# Editing an antibody against a Rubritalea helix-hairpin-helix protein

The target, from a Rubritalea helix-hairpin-helix DNA-binding motif class 1 domain-containing protein: MALDSNKVITESISINTSSRDELMQLPGIGETTANAIIEGRPFKLVTDITKVRGIGPKTLEKLKPYITL

The starting antibody Fv: VH: QVQLVQSGAEVKKPGASVKVSCKASGYIDDSYSMHWVRQAPGQGLEWIGEFVPVNGELNYNEKFKSKATMTVDTSTNTAYMELSSLRSEDTAVYYCASLPFDETVTEGDYWGQGTLVTVSS VL: DIQMTQSPSSLSASVGDRVTITCSASSSVRRFYWYQQKPGKAPKLLIYDADTLESGVPSRFSGSGSGTDYTFTISSLQPEDIATYYCQQDTRVPLTFGQGTKVEIK

The site comprises a target loop, Val52 to Gly56, and nearby helical residues, including Thr32, Glu39, Thr50, Lys51 and Pro57 to Thr59. Numbering is sequential along each chain and follows no antibody scheme.

All structures and binding outcomes here are predictions, with no experimental measurements behind them. Each trial edits the current lead, the best design up to that point.

## Trial 1

Heavy-chain Asp30 grazes target Pro57, while heavy-chain Glu103 shares a backbone hydrogen bond with target Gly54. Does a variant with Asp30 to Val and Glu103 to Asp outperform the starting design?

Yes, it is predicted to bind better and becomes the current lead. Val30 rests against Pro57, and the shorter Asp103 keeps the backbone bond. Either edit could be responsible.

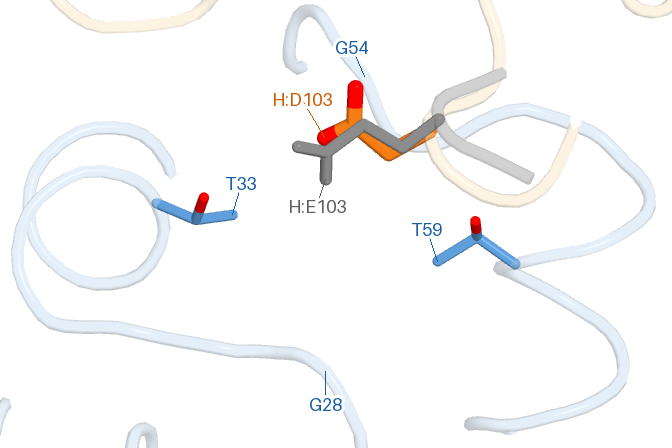
Heavy-chain Glu103 to Asp near target Gly54 and Thr59, with the old side chain gray, the new one orange and target residues blue. Dashes in these pictures mark polar contacts in a single prediction; the text goes by what most predictions agree on, which may be fewer bonds.

## Trial 2

Heavy-chain Ser31 lies against target Pro57, and heavy-chain Asp103 against target Gly54. Is it true that Ser31 to Gln with Asp103 to Thr would leave binding unaffected?

No, predicted binding drops sharply. The variant cannot be placed reliably on the target, so its contacts offer no explanation.

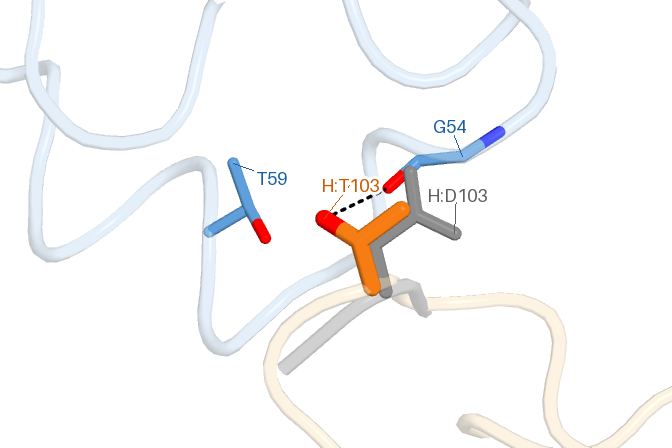
Heavy-chain Asp103 to Thr, with target Gly54 and Thr59.

## Trial 3

Heavy-chain Thr104 touches target Lys58 and hydrogen-bonds to Thr59; light-chain Asp90 forms a salt bridge with target Arg53. Is binding impaired by Thr104 to Leu with Asp90 to Ala?

Yes, modelled binding is impaired. Leu104 touches both neighbors without the hydrogen bond, and Ala90 hardly reaches Arg53. Removing either polar interaction could account for the decline.

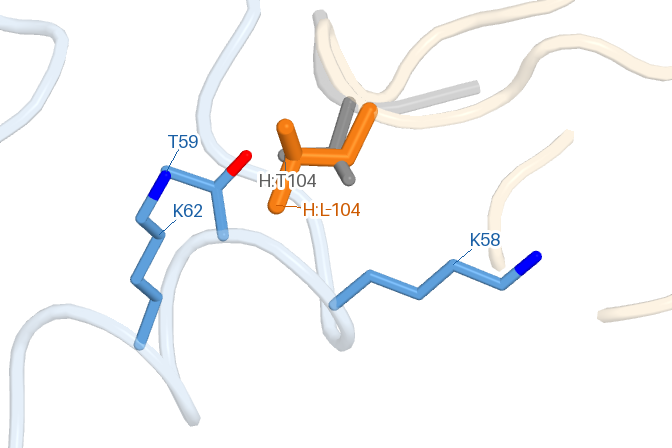
Heavy-chain Thr104 to Leu, with target Lys58, Thr59 and Lys62.

## Trial 4

Heavy-chain Glu50 forms a salt bridge with target Arg53, and light-chain Arg92 another with target Glu39. Does Glu50 to Ser with Arg92 to Tyr compromise binding?

Yes, predicted binding is severely compromised, and no dependable complex emerges. Both replacements are neutral, so lost charge pairing is a likely cause, though the share of each is unknown.

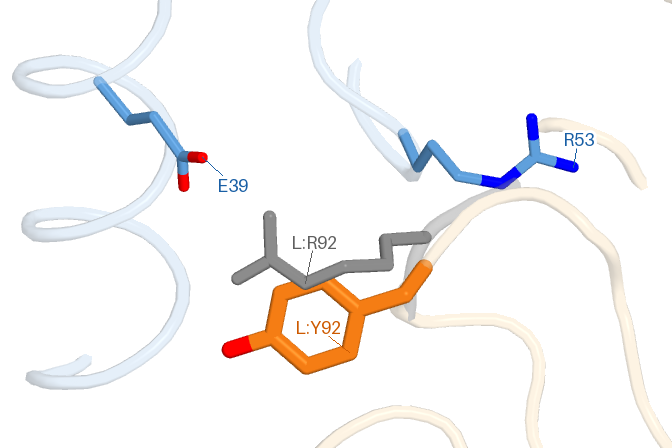
Light-chain Arg92 to Tyr, with target Glu39 and Arg53, the variant overlaid on the earlier design's pose.

## Trial 5

Heavy-chain Ser31 contacts target Pro57, while light-chain Leu95 only brushes target Arg53. Does Ser31 to Val with Leu95 to Pro help or hurt?

It hurts predicted binding. Val31 touches target Pro57 and Lys58, but heavy-chain Asp29 loses a salt bridge to Lys58. The branched valine may displace its neighbors, or proline may distort the light-chain loop.

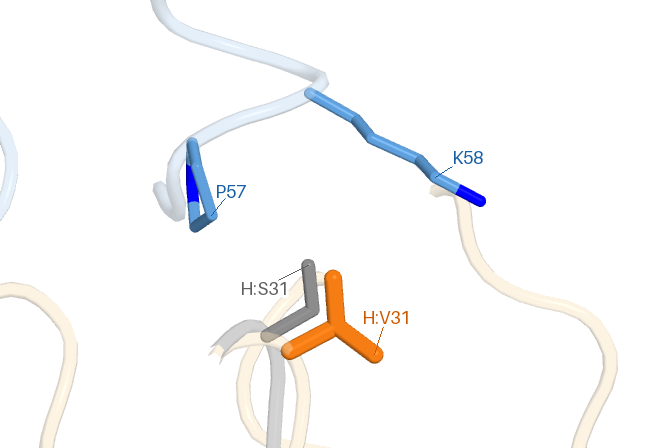
Heavy-chain Ser31 to Val, with target Pro57 and Lys58.

## Trial 6

Heavy-chain Val30 rests on target Pro57, and light-chain Leu95 skims target Arg53. Does a variant with Val30 to Tyr and Leu95 to Tyr outperform the current lead?

No, it is predicted to underperform. Tyr95 gains a hydrogen bond to Arg53, but Tyr30 scarcely meets Pro57 and nearby packing is lost. The larger rings may fit poorly.

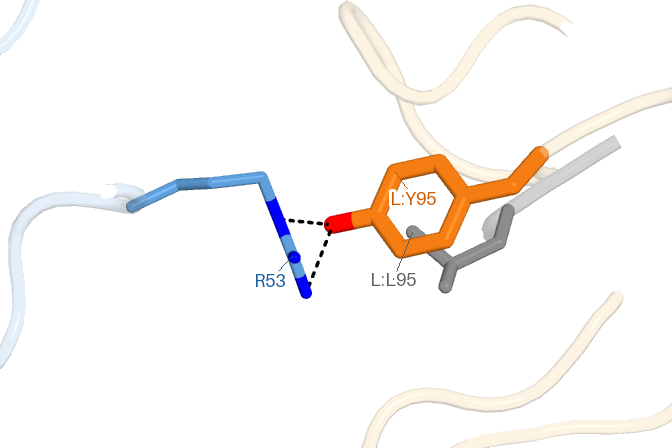
Light-chain Leu95 to Tyr, with target Arg53.

## Trial 7

Heavy-chain Phe101 lies across target Arg53, Ile55 and Gly56, its backbone bonded to Gly54. Would Phe101 to Tyr leave binding unaffected?

No, predicted binding rises, and this variant becomes the current lead. Tyr101 keeps those contacts and adds a hydrogen bond to the backbone of target Thr50. The hydroxyl probably anchors a ring that already fits.

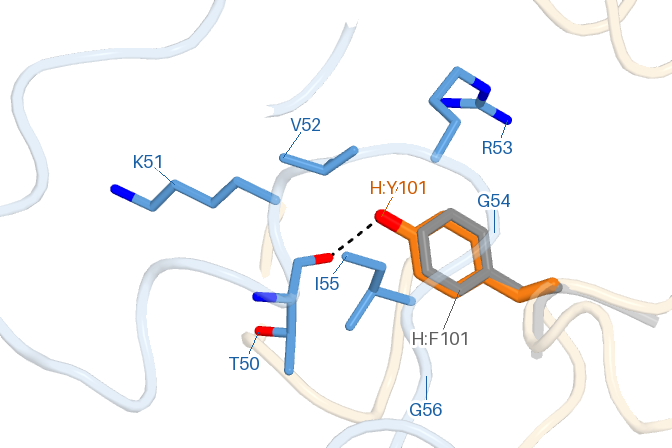
Heavy-chain Phe101 to Tyr, with target Thr50 through Gly56.

## Trial 8

Heavy-chain Asp103 bonds through its backbone to target Gly54, and light-chain Asp90 pairs with target Arg53. Is binding impaired by Asp103 to Thr with Asp90 to Glu?

Yes, computed binding is greatly impaired. Thr103 adds a hydrogen bond to Gly54, but Glu90 loses the salt bridge despite keeping its charge. The longer acid may be misaligned, although the threonine could also contribute.

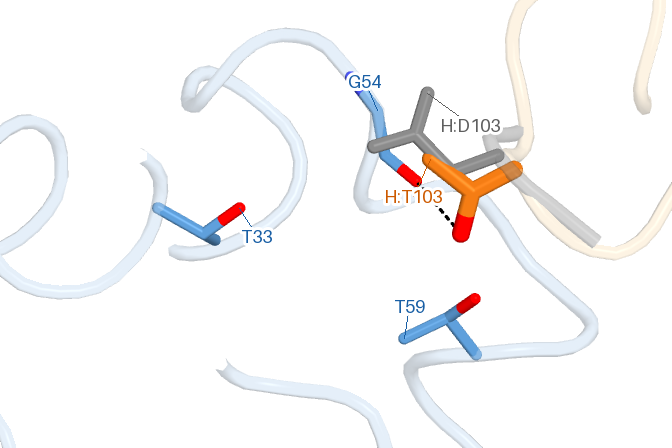
Heavy-chain Asp103 to Thr, with target Thr33, Gly54 and Thr59.

## Trial 9

Light-chain Asp90 makes its salt bridge with target Arg53. Does Asp90 to Trp help or hurt?

It hurts predicted binding badly. Trp90 leans against Arg53, and light-chain Arg31 loses contact with the target loop. A bulky neutral ring apparently cannot replace a short acid beside this positive charge.

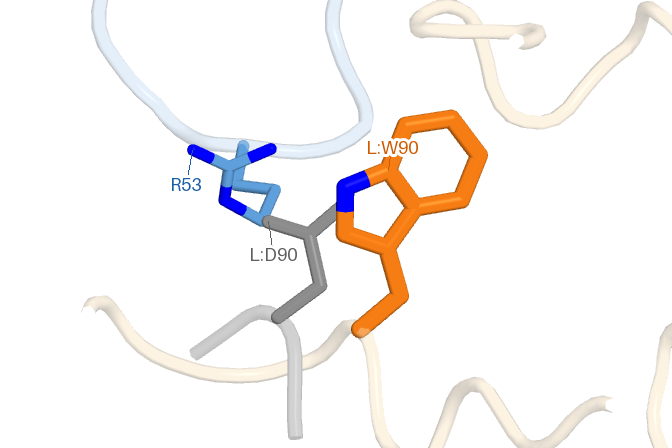
Light-chain Asp90 to Trp, with target Arg53.

## Trial 10

Heavy-chain Glu57 rests against target Lys51. Does the Glu57 to Gln variant outperform the current lead?

No, they are predicted to perform alike, and the edit is not kept. Gln57 still touches Lys51. The glutamate makes no salt bridge there, which may explain why its charge is dispensable.

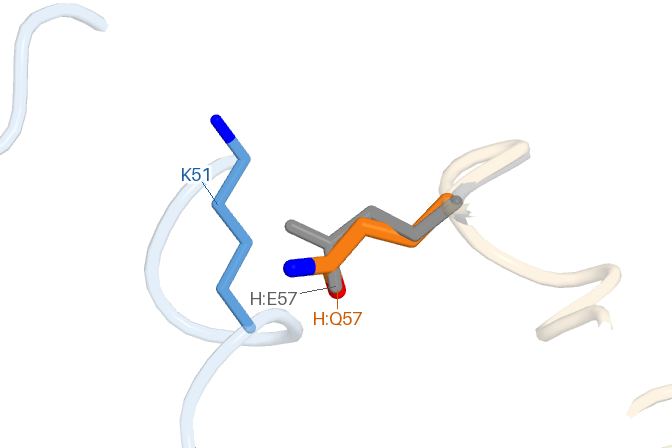
Heavy-chain Glu57 to Gln, with target Lys51.

## Trial 11

Heavy-chain Tyr101 covers the target loop and bonds to the backbone of target Thr50. Is it true that Tyr101 to Arg would leave binding unaffected?

No, modelled binding falls steeply. Arg101 bonds to the backbone of target Lys51 instead and loses the packing against Ile55 and Gly56. Repulsion from nearby target Arg53 probably adds to the cost.

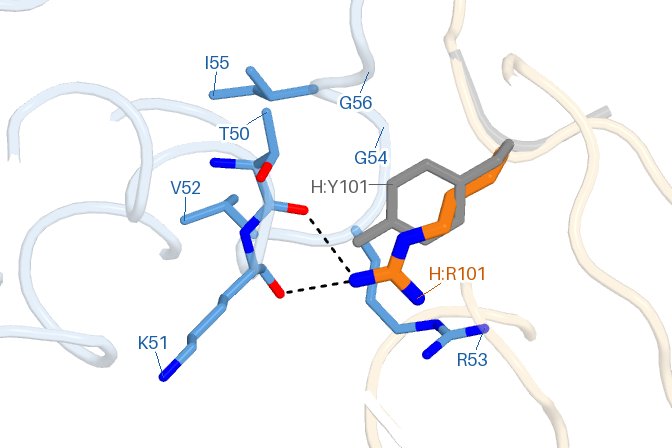
Heavy-chain Tyr101 to Arg, with target Thr50 through Gly56.

## Trial 12

Heavy-chain Asp103 touches target Gly54 and shares a backbone bond with it. Is binding impaired by Asp103 to Met?

Yes, predicted binding is impaired. Met103 keeps both interactions, so they do not explain the result. A short acid may simply suit this positively charged region better than a long nonpolar chain.

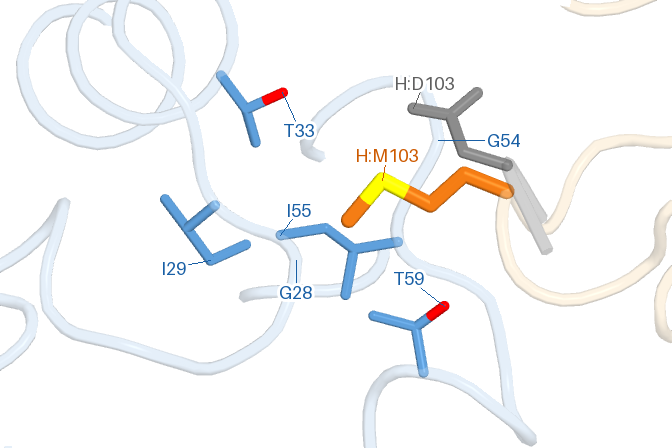
Heavy-chain Asp103 to Met, with target Thr33, Gly54, Ile55 and Thr59.

## Trial 13

Heavy-chain Asp102 hydrogen-bonds to the target backbone at Gly56, Lys58 and Thr59, and to the Thr59 side chain. Does Asp102 to Tyr compromise binding?

Yes, expected binding is severely compromised, with no trustworthy placement of the antibody. Backbone NH groups exposed at the start of a helix welcome a compact carboxylate, and tyrosine probably cannot fill that role.

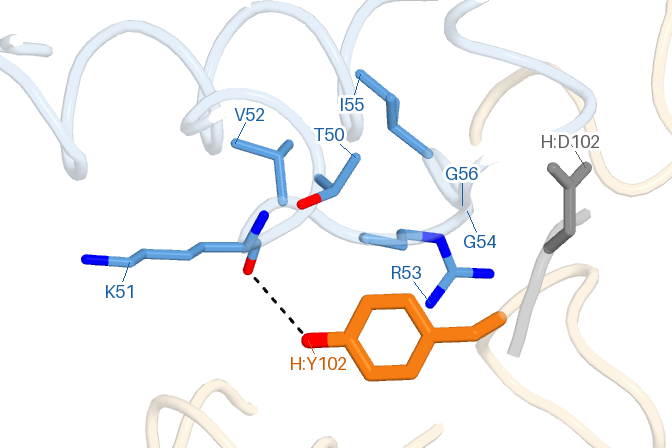
Heavy-chain Asp102 to Tyr, with target Thr50 through Gly56.

## Trial 14

Heavy-chain Val30 sits against target Pro57, while light-chain Thr91 grazes target Arg53. Does Val30 to Asp with Thr91 to Asn help or hurt?

Neither: predicted binding is about the same, and the current lead stays. Asp30 only brushes Pro57, and Asn91 skims target Thr32 and Arg53. Both positions may be peripheral, or their effects may cancel.

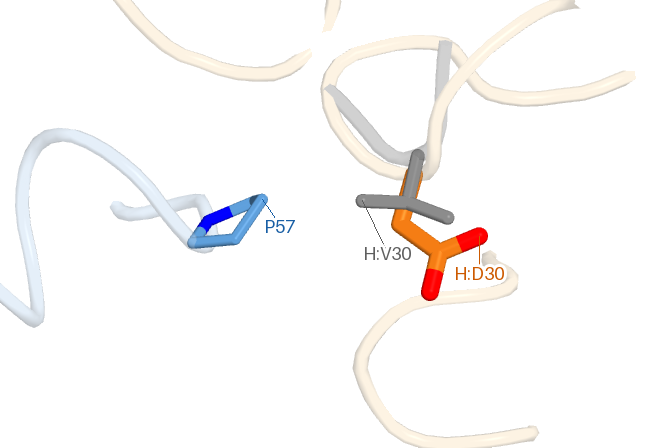
Heavy-chain Val30 to Asp, with target Pro57.

## Trial 15

Heavy-chain Asp103 contacts target Gly54; light-chain Arg30 touches target Thr32 and bonds to the Arg53 backbone. Does a variant with Asp103 to Ser and Arg30 to Met outperform the current lead?

No, it is predicted to underperform. Ser103 adds a hydrogen bond to Gly54, while Met30 keeps the Thr32 contact but loses the bond to Arg53. That loss, or removal of the acid, could be responsible.

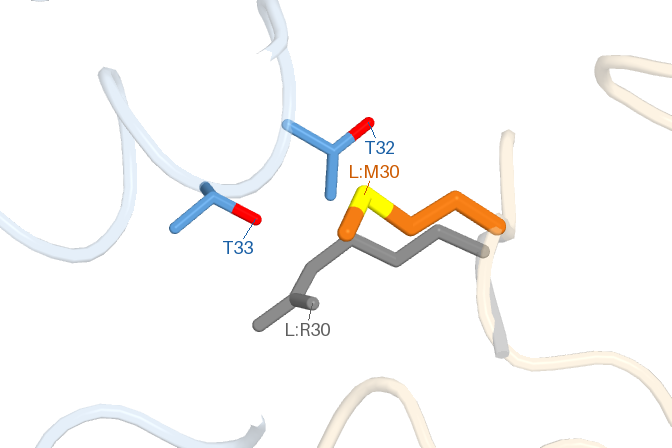
Light-chain Arg30 to Met, with target Thr32 and Thr33, the old binder overlaid on the new pose.

## Trial 16

Heavy-chain Tyr101 spans target Arg53, Ile55 and Gly56 and bonds to Thr50. Would Tyr101 to His leave binding unaffected?

No, computed binding drops sharply. His101 hydrogen-bonds to the target backbone at Thr50 and Ile55 but loses the packing. As with arginine, polar contacts seem unable to replace the larger ring's fit.

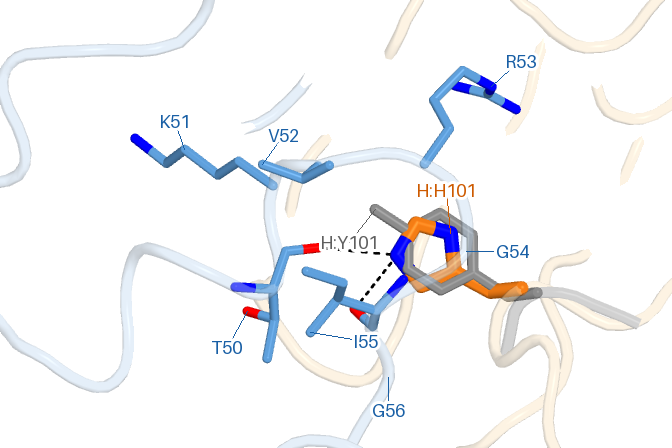
Heavy-chain Tyr101 to His, with target Thr50 through Gly56.

## Trial 17

Heavy-chain Val30 contacts target Pro57, and heavy-chain Glu57 contacts target Lys51. Is binding impaired by Val30 to Asp with Glu57 to Gln?

Not at all; predicted binding is enhanced, and this variant becomes the current lead. Asp30 grazes Pro57, and Gln57 stays against Lys51. These contacts do not explain the gain, and neither edit brings one in its earlier trial.

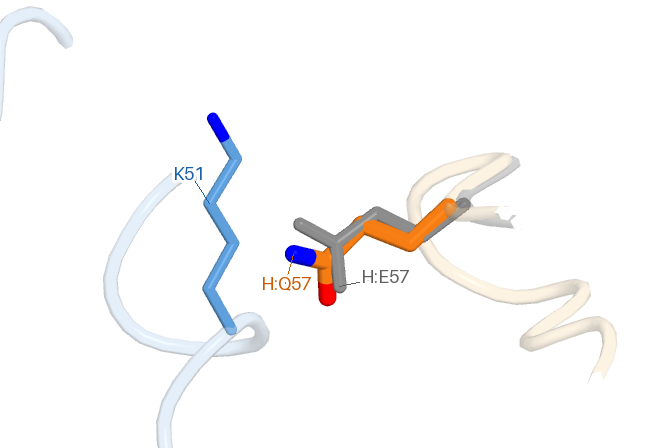
Heavy-chain Glu57 to Gln, with target Lys51.

## The final design

The best design overall comes from trial 17: VH: QVQLVQSGAEVKKPGASVKVSCKASGYIDDSYSMHWVRQAPGQGLEWIGEFVPVNGQLNYNEKFKSKATMTVDTSTNTAYMELSSLRSEDTAVYYCASLPYDDTVTEGDYWGQGTLVTVSS VL: DIQMTQSPSSLSASVGDRVTITCSASSSVRRFYWYQQKPGKAPKLLIYDADTLESGVPSRFSGSGSGTDYTFTISSLQPEDIATYYCQQDTRVPLTFGQGTKVEIK

It carries heavy-chain Glu57 to Gln, Phe101 to Tyr and Glu103 to Asp, with heavy-chain Asp30 restored and the light chain unchanged. It is predicted to bind far better than the start, through a confidently modelled interface.

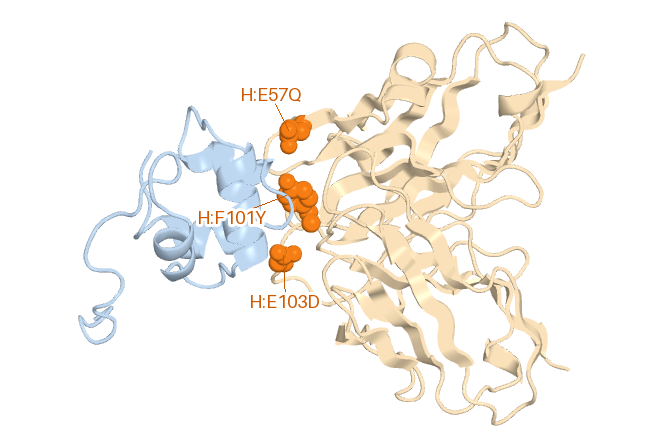
The final complex, with the target pale blue, the binder pale orange and side chains that differ from the start as orange spheres.

## What this target wants

The predictions favor an interface centered on the third heavy-chain binding loop. Position 101 prefers tyrosine, whose ring covers the target loop while its hydroxyl reaches target Thr50. Position 102 suits an aspartate facing the start of the target helix. Aspartate also fares best at 103, for less clear reasons.

They also favor acids around target Arg53: light-chain Asp90 and, on evidence from a paired edit only, heavy-chain Glu50. The same caution applies to keeping light-chain Arg92 opposite target Glu39 and light-chain Arg30 near the target loop. Heavy-chain positions 30 and 57 are more tolerant, with aspartate and glutamine the best combination tried.

The predictions discourage removing or lengthening the central acids, replacing the tyrosine with arginine or histidine, and giving up close packing or a salt bridge for an extra hydrogen bond.